Student: The target is the WGR domain-containing protein from a Dadabacteria bacterium.

Target sequence: MRTFEYGSNLIHVHAYKSVLDGWALDVVAVIESRGGGPTVARSVTPGDQRFASFDDAIAAGKRMALEFIERAAG

Starting antibody Fv, heavy (HC) and light (LC) chains each numbered sequentially: VH: EVQLVESGGGLVQPGGSLRLSCAASGFTISDYYMHWVRQAPGKGLEWVAYIYAGEGDTSYADSVKGRFTISADTSKNTAYLQMNSLRAEDTAVYYCARQDIRGPGFLGLDYWGQGTLVTVSS VL: DIQMTQSPSSLSASVGDRVTITCRASQSILKLLAWYQQKPGKAPKLLIYSASTLQSGVPSRFSGSRSGTDFTLTISSLQPEDFATYYCQQYLSERLTFGQGTKVEIK

Co-folded model of the target and the binder:
Amino acid sequence: MRTFEYGSNLIHVHAYKSVLDGWALDVVAVIESRGGGPTVARSVTPGDQRFASFDDAIAAGKRMALEFIERAAG
Amino acid sequence: EVQLVESGGGLVQPGGSLRLSCAASGFTISDYYMHWVRQAPGKGLEWVAYIYAGEGDTSYADSVKGRFTISADTSKNTAYLQMNSLRAEDTAVYYCARQDIRGPGFLGLDYWGQGTLVTVSS
Amino acid sequence: DIQMTQSPSSLSASVGDRVTITCRASQSILKLLAWYQQKPGKAPKLLIYSASTLQSGVPSRFSGSRSGTDFTLTISSLQPEDFATYYCQQYLSERLTFGQGTKVEIK
């Protein structure tokens, strides 16, 4: 599992080893801090994609979270 | 039967080093996150580190980062915790535990060893 | 790091009582919370994961629930073997954290 910082957001990505010999995403979460107030949580739907490695799965989950953050900002 | 057996604990002086071992049986550690969790005498549980033994994914608590290194030898089905620059506050029982990642919906730490005592004292 | 605050720090109850222990996360952790039981001199034992899923072999008198960042462990009818310390743990973050524990004493 990996946690990333992006501005006021925390991104959490969990990947699991699929029974079909690959990696899949279980959790893609974006947690927004509001300047000392309550955090706001969003779950990004990870889809059905399989990845060749753990690192590929994590990178994909991070990209999905960043795209979600950028779209919400825009 | 799933079993985890810690070893390598003992008495060490501040600034010293120890290496803990967690020998696993009844499962293959390369399919799991392996964790170290410690408990100081009379205190609560403190998570220390994990490794995904198959891919080498690691994470550490801030209190040990830079001093402790978690590793795994899949050929021996064993996880390790190398502890350097030991301090009195590292005195604790050290447990190893496993976490299943072979499917969605991450499980908690479902099996634990008996613990090994590390005492850091002059 | 995500702080986990348990309440109460300790309690005393009689056999048959309904016991409730709470755990509050300092930020959202979704449902990624586990509960552990630890008896003196023993390793912790997993009771509940994913906030409310009972681990195999755990008695059905144990249950878990979530409301936002507040999580509850309930023992519906306390038994003598339930004398223990209980810990919550979040596992959303790569830096996992435990609550400080709740000691349950049986009168």

Tutor: Every structure and binding change here comes from a computational prediction, not a measurement.

Student: I'm curious whether HC Y50H leaves the target bound more firmly than the starting design, our template, does.

Tutor: No, it is predicted to hold about as firmly. Y50, in CDR-H2, packs against target M1 and hydrogen-bonds to its backbone. Histidine loses the bond but keeps the packing, so a ring may be enough here. The template stays.

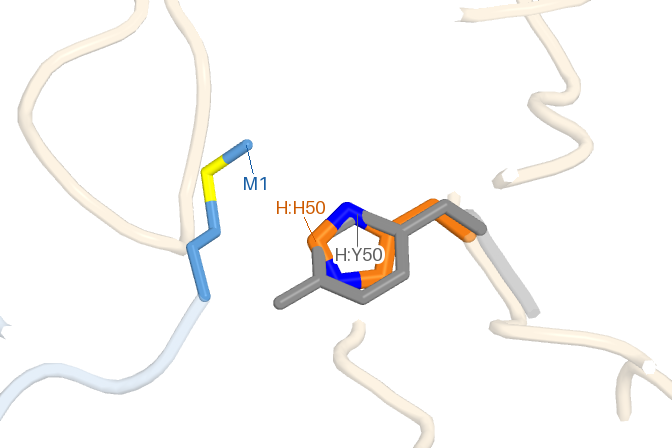
HC Y50H beside target M1, with the old side chain gray, the new one orange and target residues blue. Each close-up shows one of several predicted models, with close polar atoms joined by dashes; the text counts only contacts that most of the models share.

Student: Does the HC Y50W, LC E94I mutant show enhanced affinity over the template?

Tutor: No, predicted affinity is greatly diminished. In the template, E94 in CDR-L3 lies against target M1, R2 and T3 and hydrogen-bonds with T3. Isoleucine has no polar side chain to offer, and tryptophan may crowd M1, but the mutant has no reliable pose to show which matters.

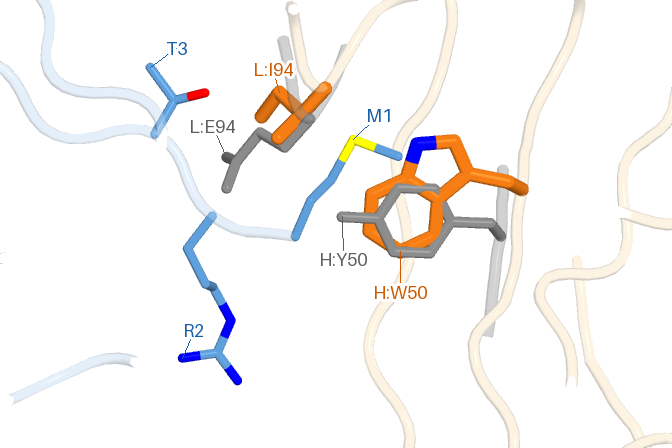
LC E94I and HC Y50W with target M1, R2 and T3.

Student: Would ordering HC D57S with LC L30V give me a better binder than I have now?

Tutor: No, a far worse one is expected. D57, in CDR-H2, forms a salt bridge with target R2, bonds to the M1 backbone and packs against F54. L30, in CDR-L1, only grazes target V27, A29 and A41. Both side chains shrink, but the mutant's placement is uncertain, and this pair alone cannot assign blame.

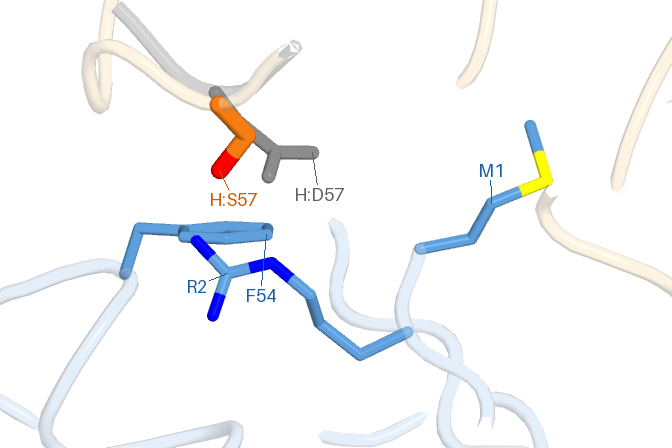
HC D57S near target M1, R2 and F54, with the mutant laid onto the template's pose.

Student: Would LC S28W with LC L96A hurt how this binder sticks?

Tutor: Yes, it's predicted to hurt badly. The backbone of S28 hydrogen-bonds to target T39, and L96 packs against target M1. Tryptophan might disturb the first contact and alanine might fall short of the second, though no dependable structure emerges to check either idea.

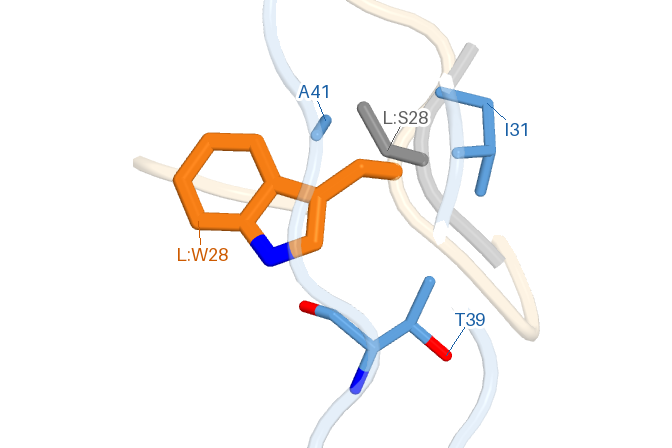
LC S28W with target I31, T39 and A41.

Student: Do HC Y33N, D57A, I101S and P104R together do anything to binding?

Tutor: Not really, they are neutral in the model. N33 loses the tyrosine's bond to target M1. A57 keeps only the packing on target F54, and S101, in CDR-H3, gives up contacts with target K17 and W23. R104 rests on target Y16 as proline does. New packing by HC E55 on W23 and HC F106 on Y16 may offset the losses. The template is unchanged.

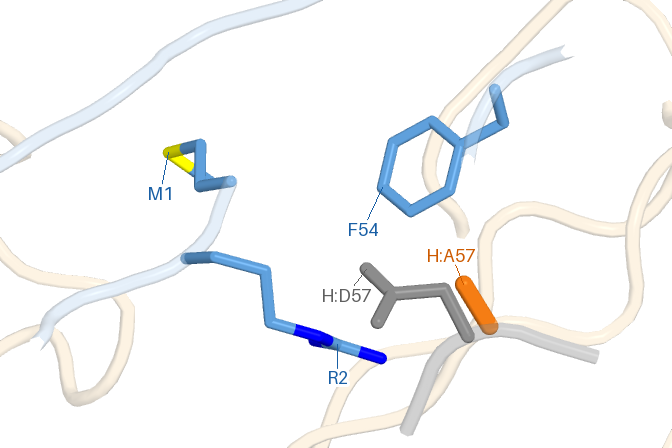
HC D57A with target M1, R2 and F54.

Student: Summarise the binding consequence of HC G103M with LC Q27S, L30S and S93N.

Tutor: Sharply reduced predicted binding. In the template, Q27 packs against target T39. The others make only glancing contacts: G103 with target Y16 and K17, L30 around V27, and S93 with M1, T3 and H12. The mutant cannot be placed with confidence, and those light contacts don't explain so large a drop.

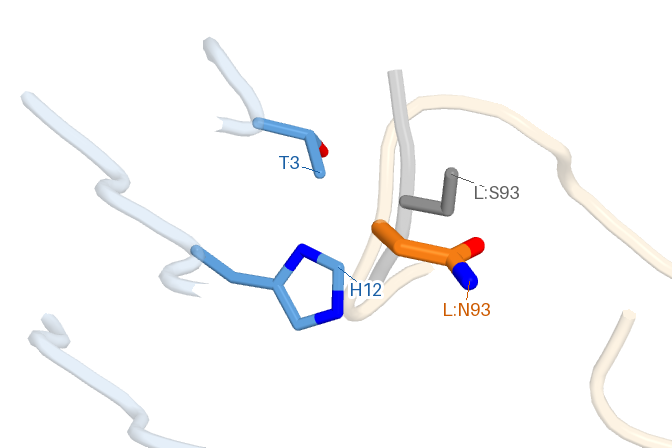
LC S93N with target T3 and H12.

Student: Does HC F106A leave the target bound more firmly?

Tutor: No, about as firmly, by prediction. F106, in CDR-H3, packs against target H14 and A15. Alanine loses that packing, while its backbone bonds to target D26. The ring seems dispensable, but the template stays.

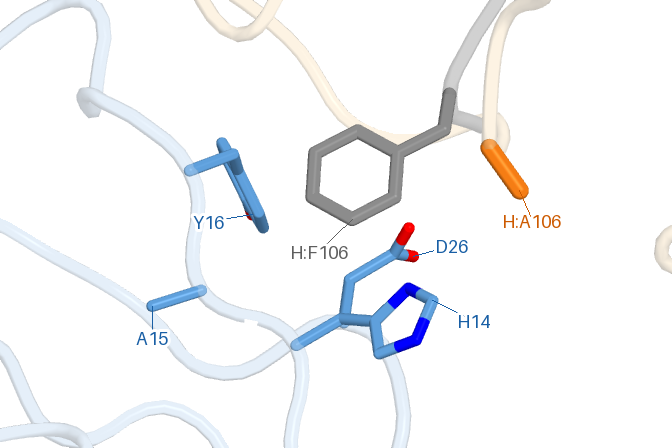
HC F106A with target H14, A15, Y16 and D26.

Student: Does HC G103A, P104I and F106N with LC L30M show enhanced affinity?

Tutor: No, computed affinity is diminished. P104 normally rests on target Y16, with G103 nearby and F106 on target H14 and A15. Replacing both a glycine and a proline could reshape CDR-H3, but there is no trustworthy pose, and L30M may also contribute.

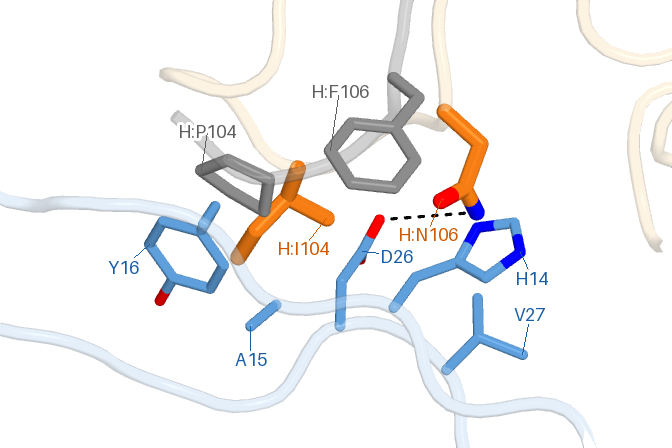
HC F106N and P104I with target H14, A15, Y16, D26 and V27.

Student: Would ordering HC D57S alone give me a better binder?

Tutor: Yes, a better binder is predicted, and it becomes the template. Serine trades aspartate's salt bridge with target R2 for a hydrogen bond and loses the bond to M1. HC T58 now bonds to R2 through its backbone, and HC Y52 packs on target F54, so a smaller residue may let CDR-H2 settle closer. The earlier paired loss therefore points to LC L30V or to the combination.

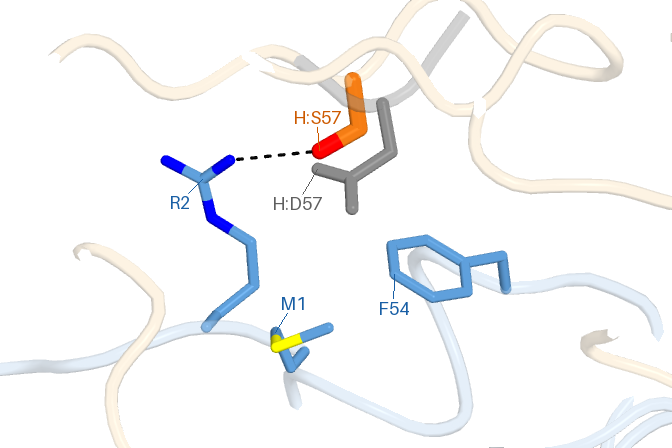
HC D57S with target M1, R2 and F54.

Student: Would HC S57E hurt how it sticks?

Tutor: Yes, it's predicted to hurt. Glutamate bonds to the target M1 backbone and packs against R2 and F54, but forms no salt bridge. Serine's bond to R2 goes, as does HC Y52's packing on F54. Both acids trail serine, suggesting that a small, neutral side chain fits better despite the nearby arginine.

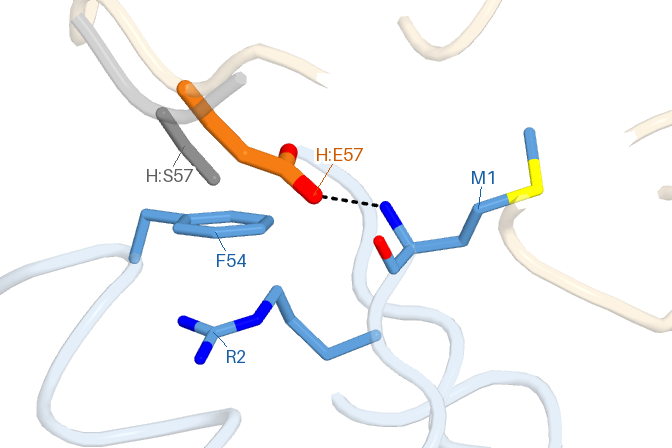
HC S57E with target M1, R2 and F54.

Student: Do HC Y52P, G56S, F106R and L109F do anything to binding?

Tutor: Yes, they strengthen it in the model, and all four enter the template. P52 keeps tyrosine's packing on target F54 but leaves W23, which HC E55 now covers. S56 brushes target D55, R106 shifts from target H14, A15 and D26 to V27, and F109 makes no lasting contact. The HC S30 backbone also gains a bond to target K17. No single replacement can take the credit.

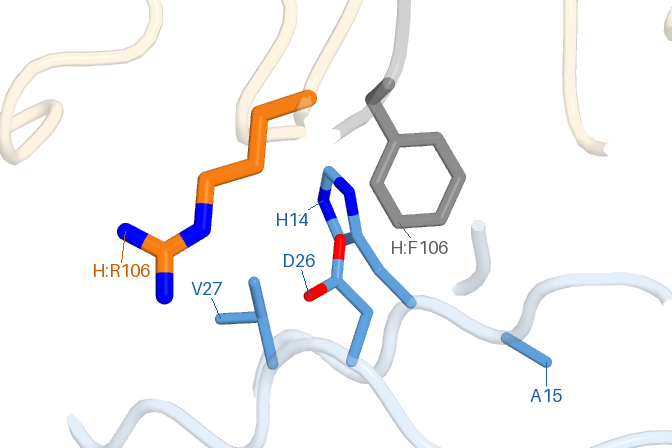
HC F106R with target H14, A15, D26 and V27.

Student: Summarise the binding consequence of HC S57T with HC L107G.

Tutor: Enhanced predicted binding, so this is the new template. Threonine, still small and neutral, packs against target R2 instead of hydrogen-bonding to it, and stays on F54. Position 107 has no stable target contact either way, but glycine may let CDR-H3 adjust: HC R102 gains a bond to the target K17 backbone, while R106 leaves V27. Either replacement could be responsible.

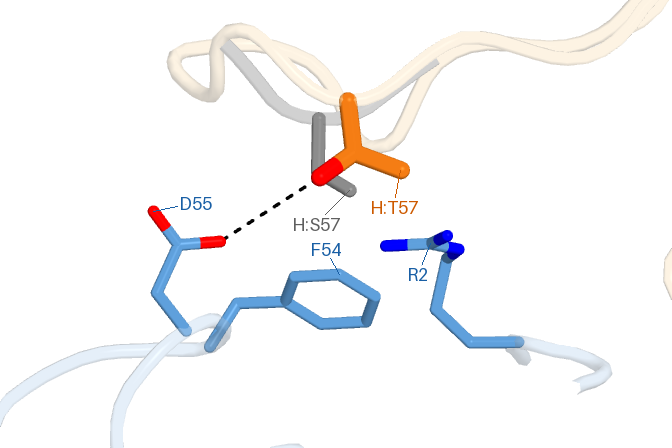
HC S57T with target R2, F54 and D55.

Student: I'm curious whether HC E55F holds the target more firmly than the template does.

Tutor: No, it is modelled as holding about as firmly. E55 packs on target F54 but sits near the like charge of target D55. Phenylalanine removes that pairing and touches target W23, S53 and F54, yet HC S30 loses its bond to target K17. The changes may cancel, and the template keeps E55.

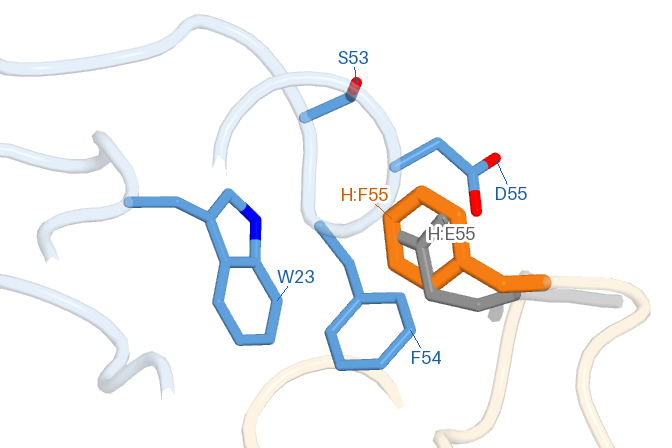
HC E55F with target W23, S53, F54 and D55.

Student: Does HC Y50S show enhanced affinity?

Tutor: No, predicted affinity is diminished. Serine loses both the packing and the hydrogen bond to target M1, and HC R102 loses its bond to target K17. Histidine keeps the packing and is tolerated on the earlier template, so covering M1 probably matters more than bonding to it.

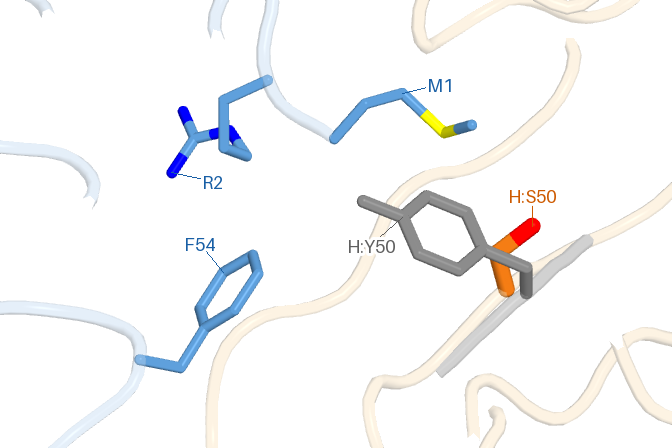
HC Y50S with target M1, R2 and F54.

Student: Would ordering LC L92Q give me a better binder?

Tutor: No, a much worse one is predicted. Position 92, in CDR-L3, keeps its backbone bonds to target H12 and H14 and its packing on H12, but glutamine loses leucine's contact with target I31. The HC R102 bond to target K17 also goes. This patch of the target's sheet appears to need a hydrophobic partner.

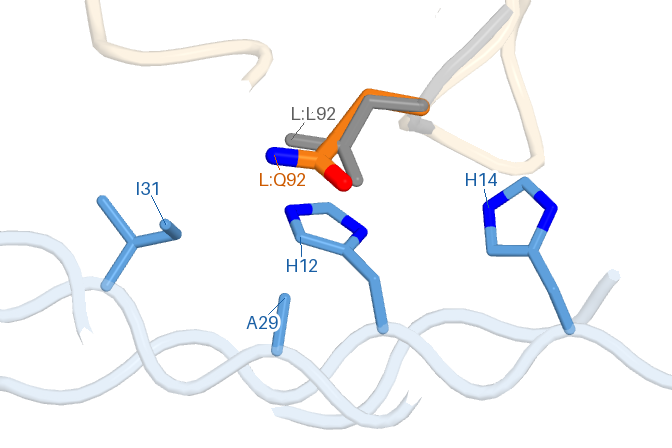
LC L92Q with target H12, H14, A29 and I31.

Student: Would HC P52Y with HC P104R hurt how it sticks?

Tutor: Yes, it's predicted to hurt a great deal. Tyrosine keeps proline's contact with target F54, adds W23 and bonds to the K17 backbone. R104 leaves target Y16, and its backbone bonds to D26. Meanwhile HC S30, Y33 and T57 lose contacts with target K17, W23 and R2, respectively. Removing two prolines may loosen the loops, but both new residues are tolerated in earlier designs, so context probably matters.

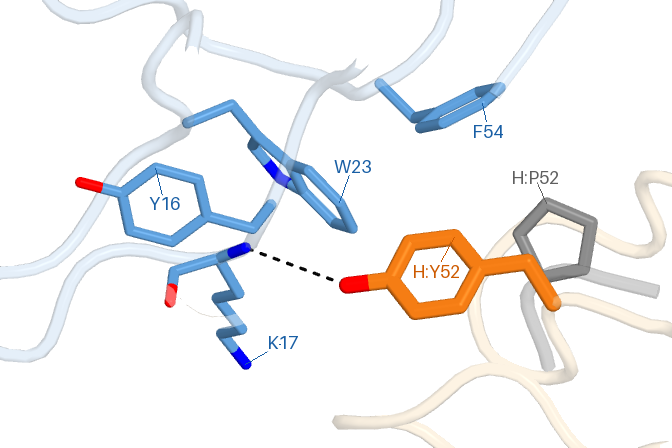
HC P52Y with target Y16, K17, W23 and F54.

Student: Which design is best overall, and what does this target want?

Tutor: The best carries HC Y52P, G56S, D57T, F106R, L107G and L109F, with the LC unchanged. It is predicted to bind far better than the start, with a confidently modelled interface.

Final sequence: VH: EVQLVESGGGLVQPGGSLRLSCAASGFTISDYYMHWVRQAPGKGLEWVAYIPAGESTTSYADSVKGRFTISADTSKNTAYLQMNSLRAEDTAVYYCARQDIRGPGRGGFDYWGQGTLVTVSS VL: DIQMTQSPSSLSASVGDRVTITCRASQSILKLLAWYQQKPGKAPKLLIYSASTLQSGVPSRFSGSRSGTDFTLTISSLQPEDFATYYCQQYLSERLTFGQGTKVEIK

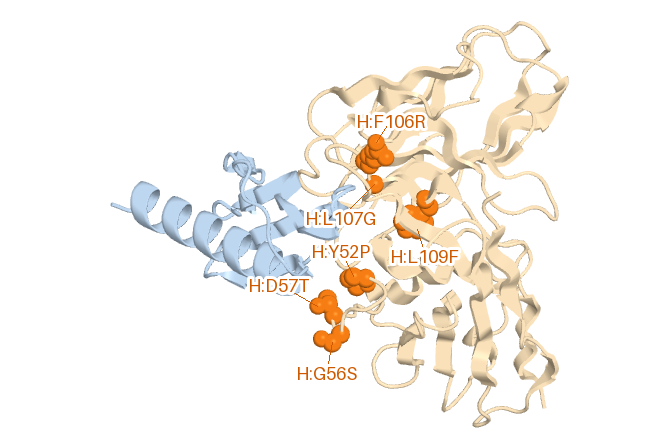
The whole final complex, with the target pale blue, the binder pale orange and side chains that differ from the start as orange spheres.

Tutor: The predictions favor enclosing the target's N-terminus, with a ring at HC 50 against M1, helped by HC Y33 and LC L96, and with LC E94 pairing with R2 and T3. Beside target R2 and F54, they favor a small, neutral serine or threonine at HC 57. Along the target's sheet, they favor hydrophobic LC L92 against I31, and backbone bonds from CDR-L3 to H12 and H14 and from CDR-H3 to K17 and D26. HC D31 adds a salt bridge to K17.

HC 55 and 106 look tolerant of change. The predictions argue against an acid at HC 57, a tiny residue at HC 50, a polar one at LC 92, and replacing HC P52 and P104 together. LC L30 also deserves caution, since every mutant that changes it fares worse, though it is never changed alone.